Researcher: The binder covers a mostly helical surface of large ribosomal subunit protein uL22 from Planctomycetota, where hydrophobic side chains lie among lysines and arginines.

The target sequence is MSRFESKVRYHRGSPRKARLIADLVRGKSVDQALNLLTFSPKRAADNVRKALAAAIADAEQFEADVTKLVVSLSTVDEGPTMKRFQPKDRGRAHPIMKRSSHITIGVEERSAGRKRGSR

The starting design, a 92-residue minibinder, is SEEERRFMEEIRGAGSEEEFRRVTLRVERRVEELPNESFRRGLLRILRAIRTGEEDEDDVFRMYHNFLVEFLEGATEEEFMFIRIVAELLDQ

Structure prediction before any mutation:
Amino acid sequence: MSRFESKVRYHRGSPRKARLIADLVRGKSVDQALNLLTFSPKRAADNVRKALAAAIADAEQFEADVTKLVVSLSTVDEGPTMKRFQPKDRGRAHPIMKRSSHITIGVEERSAGRKRGSR
Amino acid sequence: SEEERRFMEEIRGAGSEEEFRRVTLRVERRVEELPNESFRRGLLRILRAIRTGEEDEDDVFRMYHNFLVEFLEGATEEEFMFIRIVAELLDQ
Repeated sequence: MSRFESKVRYHRGSPRKARLIADLVRGKSVDQALNLLTFSPKRAADNVRKALAAAIADAEQFEADVTKLVVSLSTVDEGPTMKRFQPKDRGRAHPIMKRSSHITIGVEERSAGRKRGSR
Repeated sequence: SEEERRFMEEIRGAGSEEEFRRVTLRVERRVEELPNESFRRGLLRILRAIRTGEEDEDDVFRMYHNFLVEFLEGATEEEFMFIRIVAELLDQ
């Protein structure tokens, strides 16, 4: 039990751009991921950065070795679509759809090399 | 720096496509003066894609991310400044 997860609801902006950021950081050490996120466009990167920071903080609370943490889970899922109604000239409201996204970031301690199938 | 501040104000204050294209071109002219050829070529490719609009937006983001993976760790202070400026252009 060494994976620490955080979820952030991303209710503004395109989930496609968030997925590009999630792809960028997946598999990176947390130090590399934080550096990359610092230089990414803020609107796309902020929620991924917040989720990553929260996952790291959780790992620190459980005394994980932060220098060994890697981003092992990084996904963007489409959340609930909310219906809204707006008035119109004919006195009839028309529905509008507001999209939401859920960002999940998980970190875990990297094993010091995987076993190479021996011993 | 004062140069970075001026670019940031101009980018954030661009009220039309033409103003945005003009500031992007001014950034290109400065990047052309940078000494590291591979950094310069990579960043100019991204800037031209931003300015012309000929590339899909997601492809431009992907180009930028690949550029960061390659160049960010070894960037000089002047190179960092232009990376930040390009990030701001992409944030618009």

How do they meet?

Modeller: Every structure and binding change here is a computed prediction, not an observation. Binder helix 4 lies across the target's R16, K17, L20, I21 and L24. Together with helix 5, it also surrounds F39 and P41, on the stretch of target leading to R43. Each trial makes one swap in the parent sequence, meaning the best design so far, and only an improvement is carried forward.

Researcher: Start with L68A, in helix 4. Is that variant predicted to retain less affinity than the parent sequence?

Modeller: Yes, far less. L68 rests against the target's F39, whereas alanine makes no steady contact, and the binder's L72 also loses the target's L36. New contacts elsewhere, including a hydrogen bond from binder H65 to target S40, do not compensate. The F39 ring probably needs a sizeable hydrophobic neighbour here.

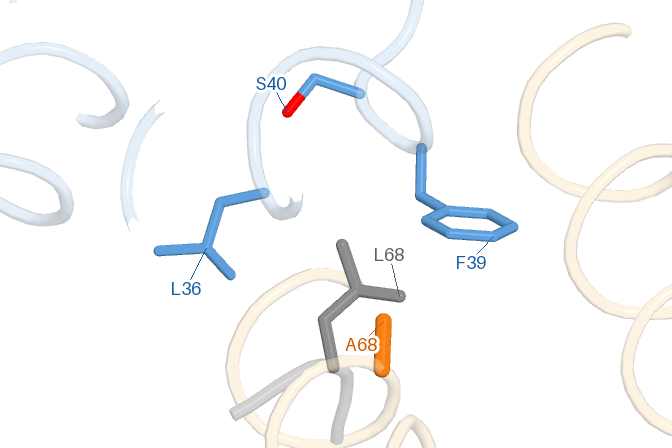
L68A beside target L36, F39 and S40, with the old side chain gray, the new one orange and target residues blue. Each close-up shows one of several predicted models, with close polar atoms joined by dashes; only those that persist from model to model count as bonds in the text.

Researcher: With R84L, in helix 5, would you expect a stronger or weaker binder?

Modeller: Much weaker, by prediction. R84 lies against the target's F39, but the leucine variant yields no reliable bound structure. Leucine ordinarily suits an aromatic partner, so the contacts do not explain this. I would read it only as a result for this particular parent sequence.

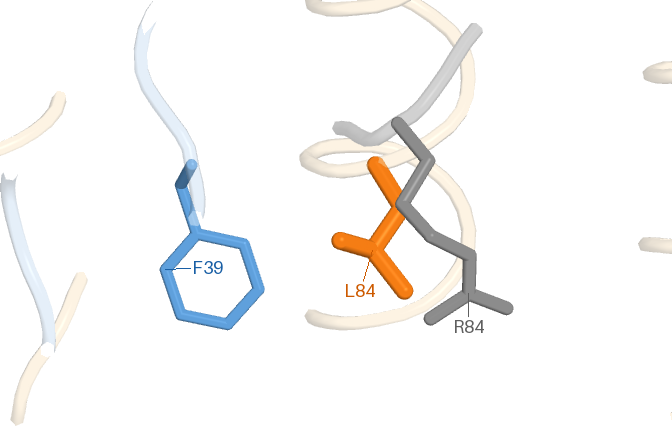
R84L shown with the target's F39.

Researcher: Is D91E, near the end of helix 5, likely to harm binding?

Modeller: Yes, it is predicted to be harmful. D91 touches the target's P41 and R43 and hydrogen-bonds to the R43 backbone. Glutamate gains a salt bridge with R43 and further backbone hydrogen bonds, including one to K42, but gives up P41. The shorter acid may simply fit this corner better, and extra polar contacts need not amount to a gain.

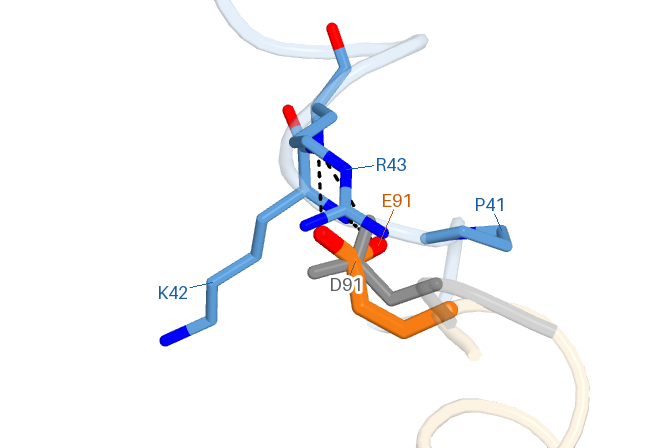
D91E shown with target P41, K42 and R43.

Researcher: Does V69I, in helix 4, lower the computed affinity?

Modeller: No, it stays about the same. V69 only grazes the target's L24 and L36, while the larger isoleucine settles against L24. That added contact seems too peripheral to matter, so valine stays.

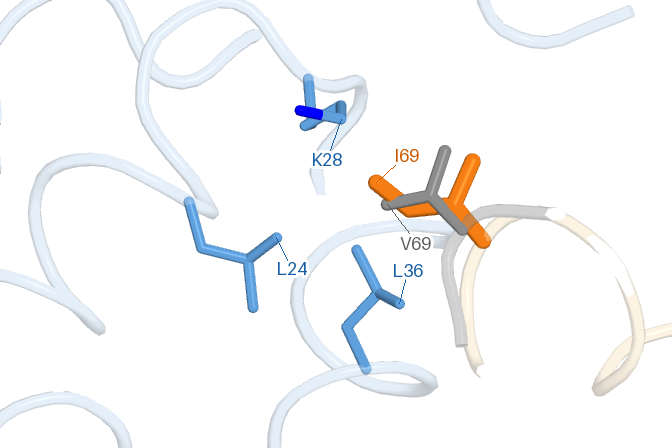
V69I shown with target L24, K28 and L36.

Researcher: Would Y64H, in the same helix, make a stronger or weaker binder?

Modeller: Weaker, according to the prediction. Y64 lies against the target's P41 and hydrogen-bonds to the backbone of F39. Histidine just brushes F39, S40 and P41. Proline stacks well against aromatic faces, and a smaller, more polar ring probably covers it less effectively.

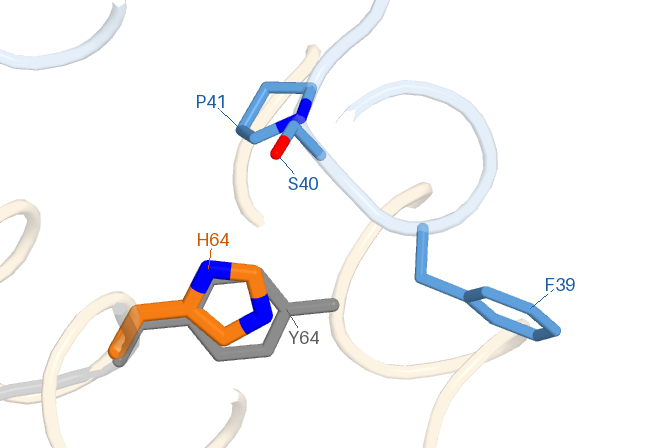
Y64H shown with target F39, S40 and P41.

Researcher: Is L90R, in helix 5, likely to be harmful?

Modeller: Yes, the predicted loss is large. Both side chains touch the target's P41, but contacts shift elsewhere. Some are gained along helix 4, while the binder's D58 loses L20, H65 loses I21, and D91 loses its hydrogen bond to the R43 backbone. A positive charge may be unwelcome so close to the target's K42 and R43.

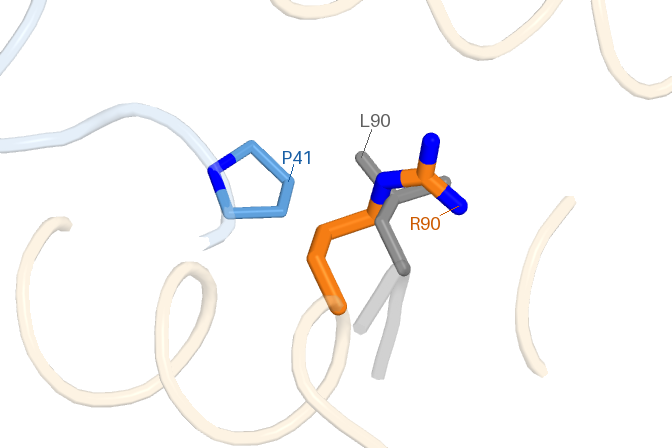
L90R shown with the target's P41.

Researcher: Should the A87V variant, also altered in helix 5, retain less affinity?

Modeller: Yes, it is modelled as retaining less. A87 sits at the edge of contact with the target's F39 and P41. Valine reaches F39 properly, but the binder's D91 no longer rests against R43. I infer that space is tight and that the branched side chain nudges the end of the helix away.

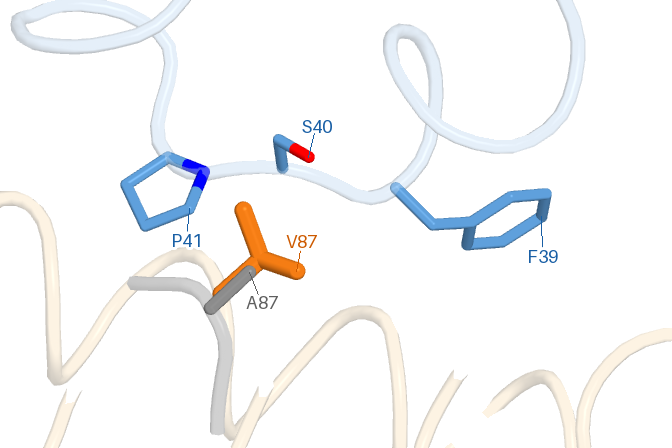
A87V shown with target F39, S40 and P41.

Researcher: If Y64D were made, would you call the result stronger or weaker?

Modeller: Much weaker in the prediction, with no trustworthy placement on the target. Aspartate's contacts are therefore unknown. It lacks the ring that tyrosine lays on the target's P41, and it would put a charge near a nonpolar surface. As with histidine, losing that broad face is a plausible cause.

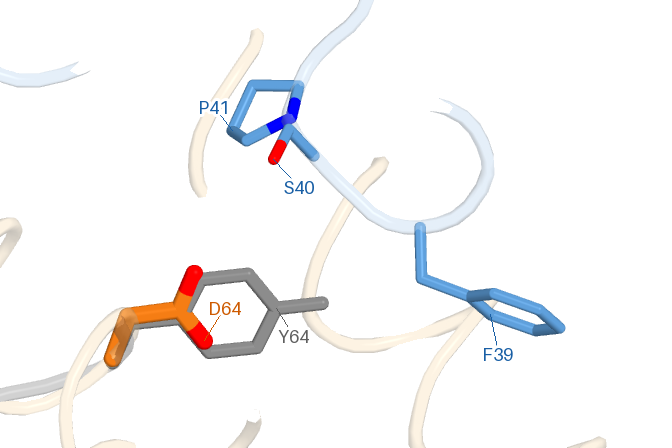
Y64D, with the variant laid onto the earlier design's pose, shown with target F39, S40 and P41.

Researcher: Would you expect D91I to harm binding?

Modeller: Yes, severely, as computed, and the bound arrangement is too uncertain to interpret. Isoleucine cannot make the side-chain hydrogen bonds that aspartate can offer the target's backbone at R43, nor complement the nearby positive charges. Taken with glutamate, this suggests that both polarity and length matter here.

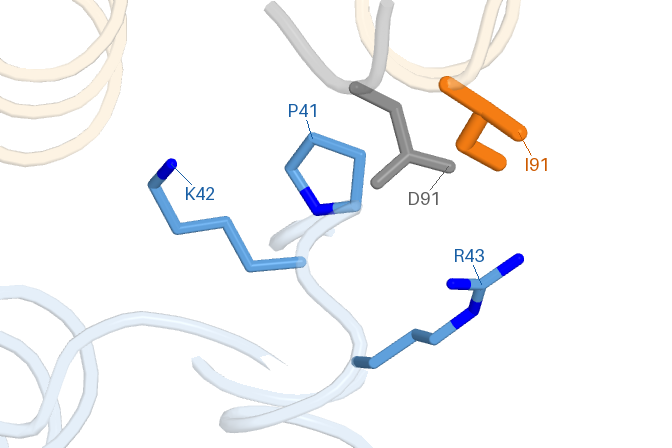
D91I shown with target P41, K42 and R43.

Researcher: Is F80K, in helix 5, predicted to leave less affinity than the parent sequence has?

Modeller: No, it is predicted to hold more, and F80K joins the parent sequence. Both phenylalanine and lysine lie against the target's F39, so the contacts do not reveal why. Possibly lysine's hydrocarbon stem covers the ring while its charged tip stays in water, or its charge interacts favorably with the aromatic face.

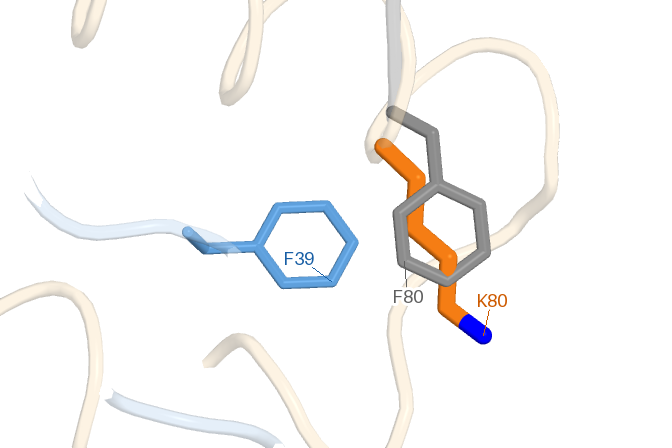
F80K shown with the target's F39.

Researcher: With K80 in place, would Y64F give a stronger or weaker binder?

Modeller: Neither, as the predicted binding is comparable. Phenylalanine keeps the contact with the target's P41 but loses the hydrogen bond to the F39 backbone. The binder's A87 also gains P41, and D91 adds a backbone hydrogen bond to R43. Alongside histidine and aspartate, this suggests that the six-membered ring matters more than the hydroxyl. Tyrosine stays.

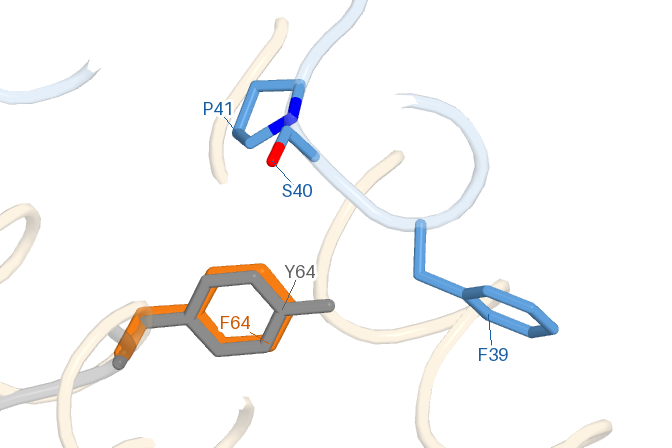
Y64F shown with target F39, S40 and P41.

Researcher: Is R62F, in helix 4, likely to do harm?

Modeller: No, it is predicted to be neutral. Arginine and phenylalanine both lean on the target's L20. Elsewhere, the binder's F61 gains I21, H65 trades I21 for S40, and D91 slips off the R43 side chain. Arginine's stem apparently supplies enough nonpolar surface already, and it is kept.

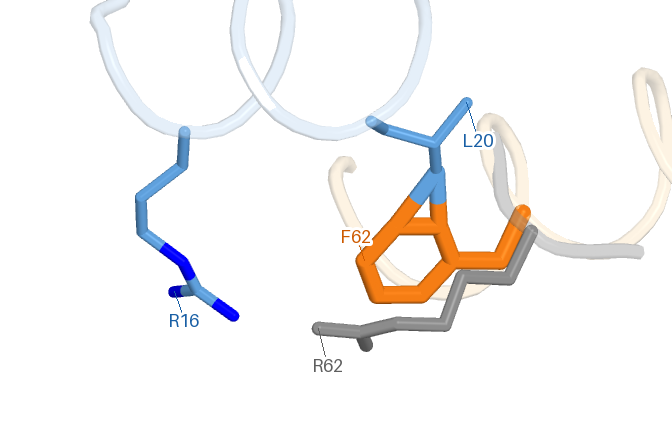
R62F shown with target R16 and L20.

Researcher: Does H65L, one turn along that helix, reduce the modelled affinity?

Modeller: No, the modelled affinity rises, and H65L is carried forward with F80K. Histidine touches the target's L20, I21 and L24. Leucine touches only L20 and I21, while the binder's F61 now reaches I21 too. These partners are all aliphatic, so leucine probably suits them better than a polar ring that is costly to take out of water.

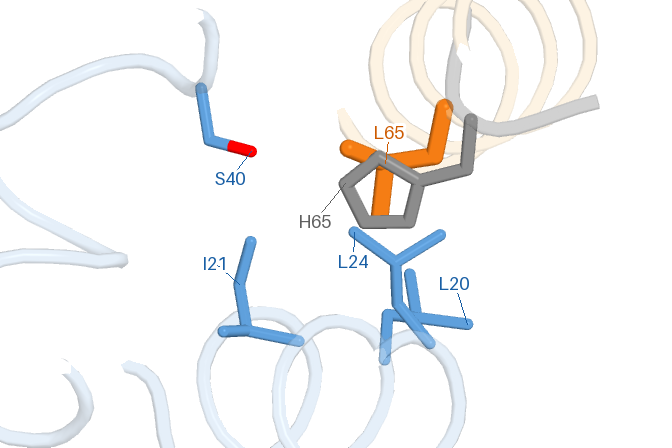
H65L shown with target L20, I21, L24 and S40.

Researcher: On that parent sequence, would R84F be stronger or weaker?

Modeller: Neither, with computed binding much as before. Phenylalanine lies against the target's F39 just as arginine does. Pairing two aromatic rings brings no evident advantage, and arginine's charge seems dispensable in this setting. The swap is not kept.

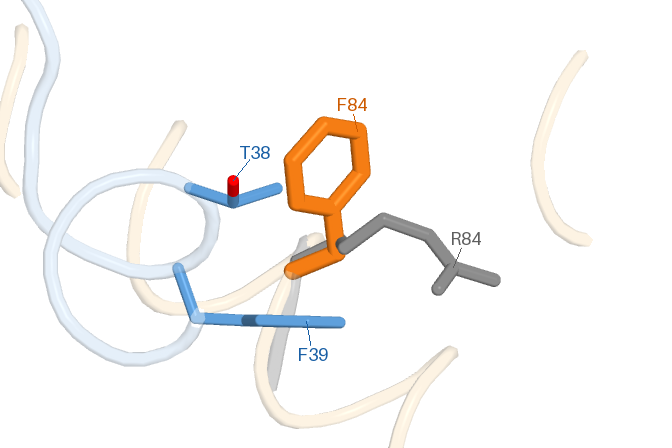
R84F shown with target T38 and F39.

Researcher: Is Q92K, at the binder's C-terminus, likely to be harmful?

Modeller: No, likely neutral by the prediction. Glutamine and lysine each make only glancing contact with the target's R43. This residue is probably exposed enough to keep an added charge out of the way, and glutamine remains.

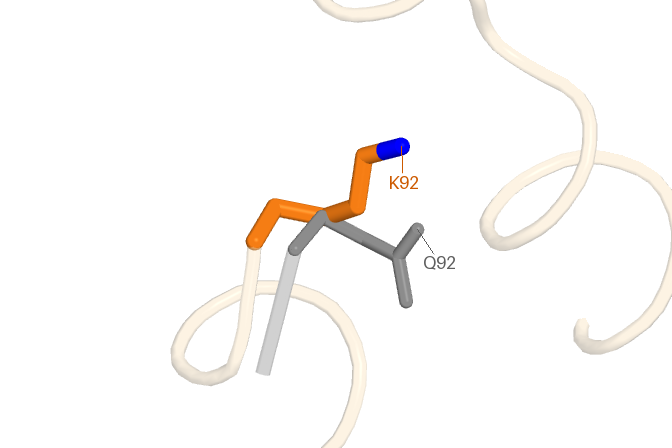
Q92K, with no target residue close enough to be drawn.

Researcher: Suppose R84L is made now, with K80 and L65 present. Is the variant expected to retain less affinity?

Modeller: No, the expected affinity is about the same, so arginine stays. Leucine takes over its contact with the target's F39. The same swap brought a large predicted loss in the starting design, so its effect depends on the surrounding sequence. F80K or H65L may make the interface more forgiving, but these trials cannot say which.

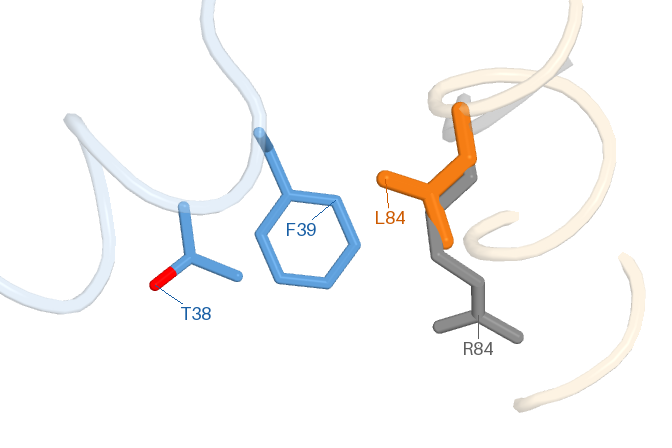
R84L shown with target T38 and F39.

Researcher: Would D58N, in helix 4, give a stronger or weaker binder?

Modeller: Neither, since the prediction is comparable to before. D58 forms a salt bridge with the target's R16, and asparagine still touches R16 without the charge pairing. Salt bridges at an interface's edge compete with water, which may explain the small stake. Aspartate is kept.

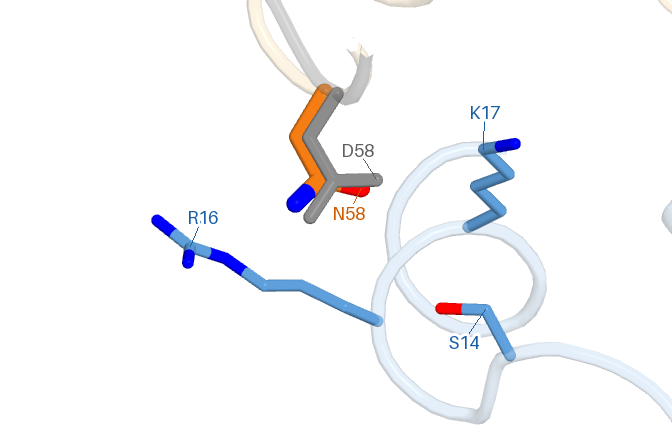
D58N shown with target S14, R16 and K17.

Researcher: Which design comes out best overall?

Modeller: The one carrying F80K and H65L. It is predicted to bind far better than the starting design, and its modelled interface is a confident one.

Its sequence is SEEERRFMEEIRGAGSEEEFRRVTLRVERRVEELPNESFRRGLLRILRAIRTGEEDEDDVFRMYLNFLVEFLEGATEEEKMFIRIVAELLDQ

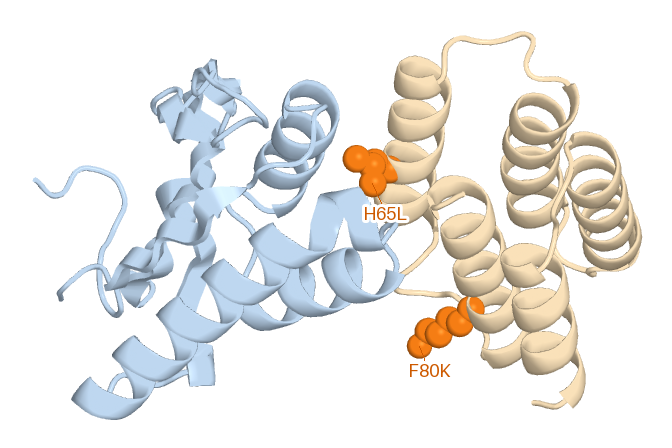
The whole final complex, with the target pale blue, the binder pale orange and the side chains that differ from the start as orange spheres.

Researcher: What does this target want from a binder?

Modeller: The predictions favor close, mostly nonpolar packing around the target's F39 and P41. At F39, that means leucine rather than alanine at binder position 68 and lysine rather than phenylalanine at 80, supported by the untested L72 and I83. Position 84 accepts arginine, phenylalanine or leucine once K80 and L65 are present. Around P41, they favor tyrosine or phenylalanine at 64, a small alanine at 87 and leucine at 90, with aspartate at 91 reaching the backbone of K42 and R43.

On the target's L20 and I21, they favor leucine at binder position 65. The neighbouring F61 spans this patch and P41, and E57 pairs with the target's K17, though neither is varied here. Positions 58, 62, 69 and 92 tolerate the swaps tried.

The predictions argue against shrinking 68, putting a smaller polar residue at 64, crowding 87, placing arginine at 90, or making 91 longer or hydrophobic. They reward side chains whose size and polarity match the local surface, even when those make no additional contacts.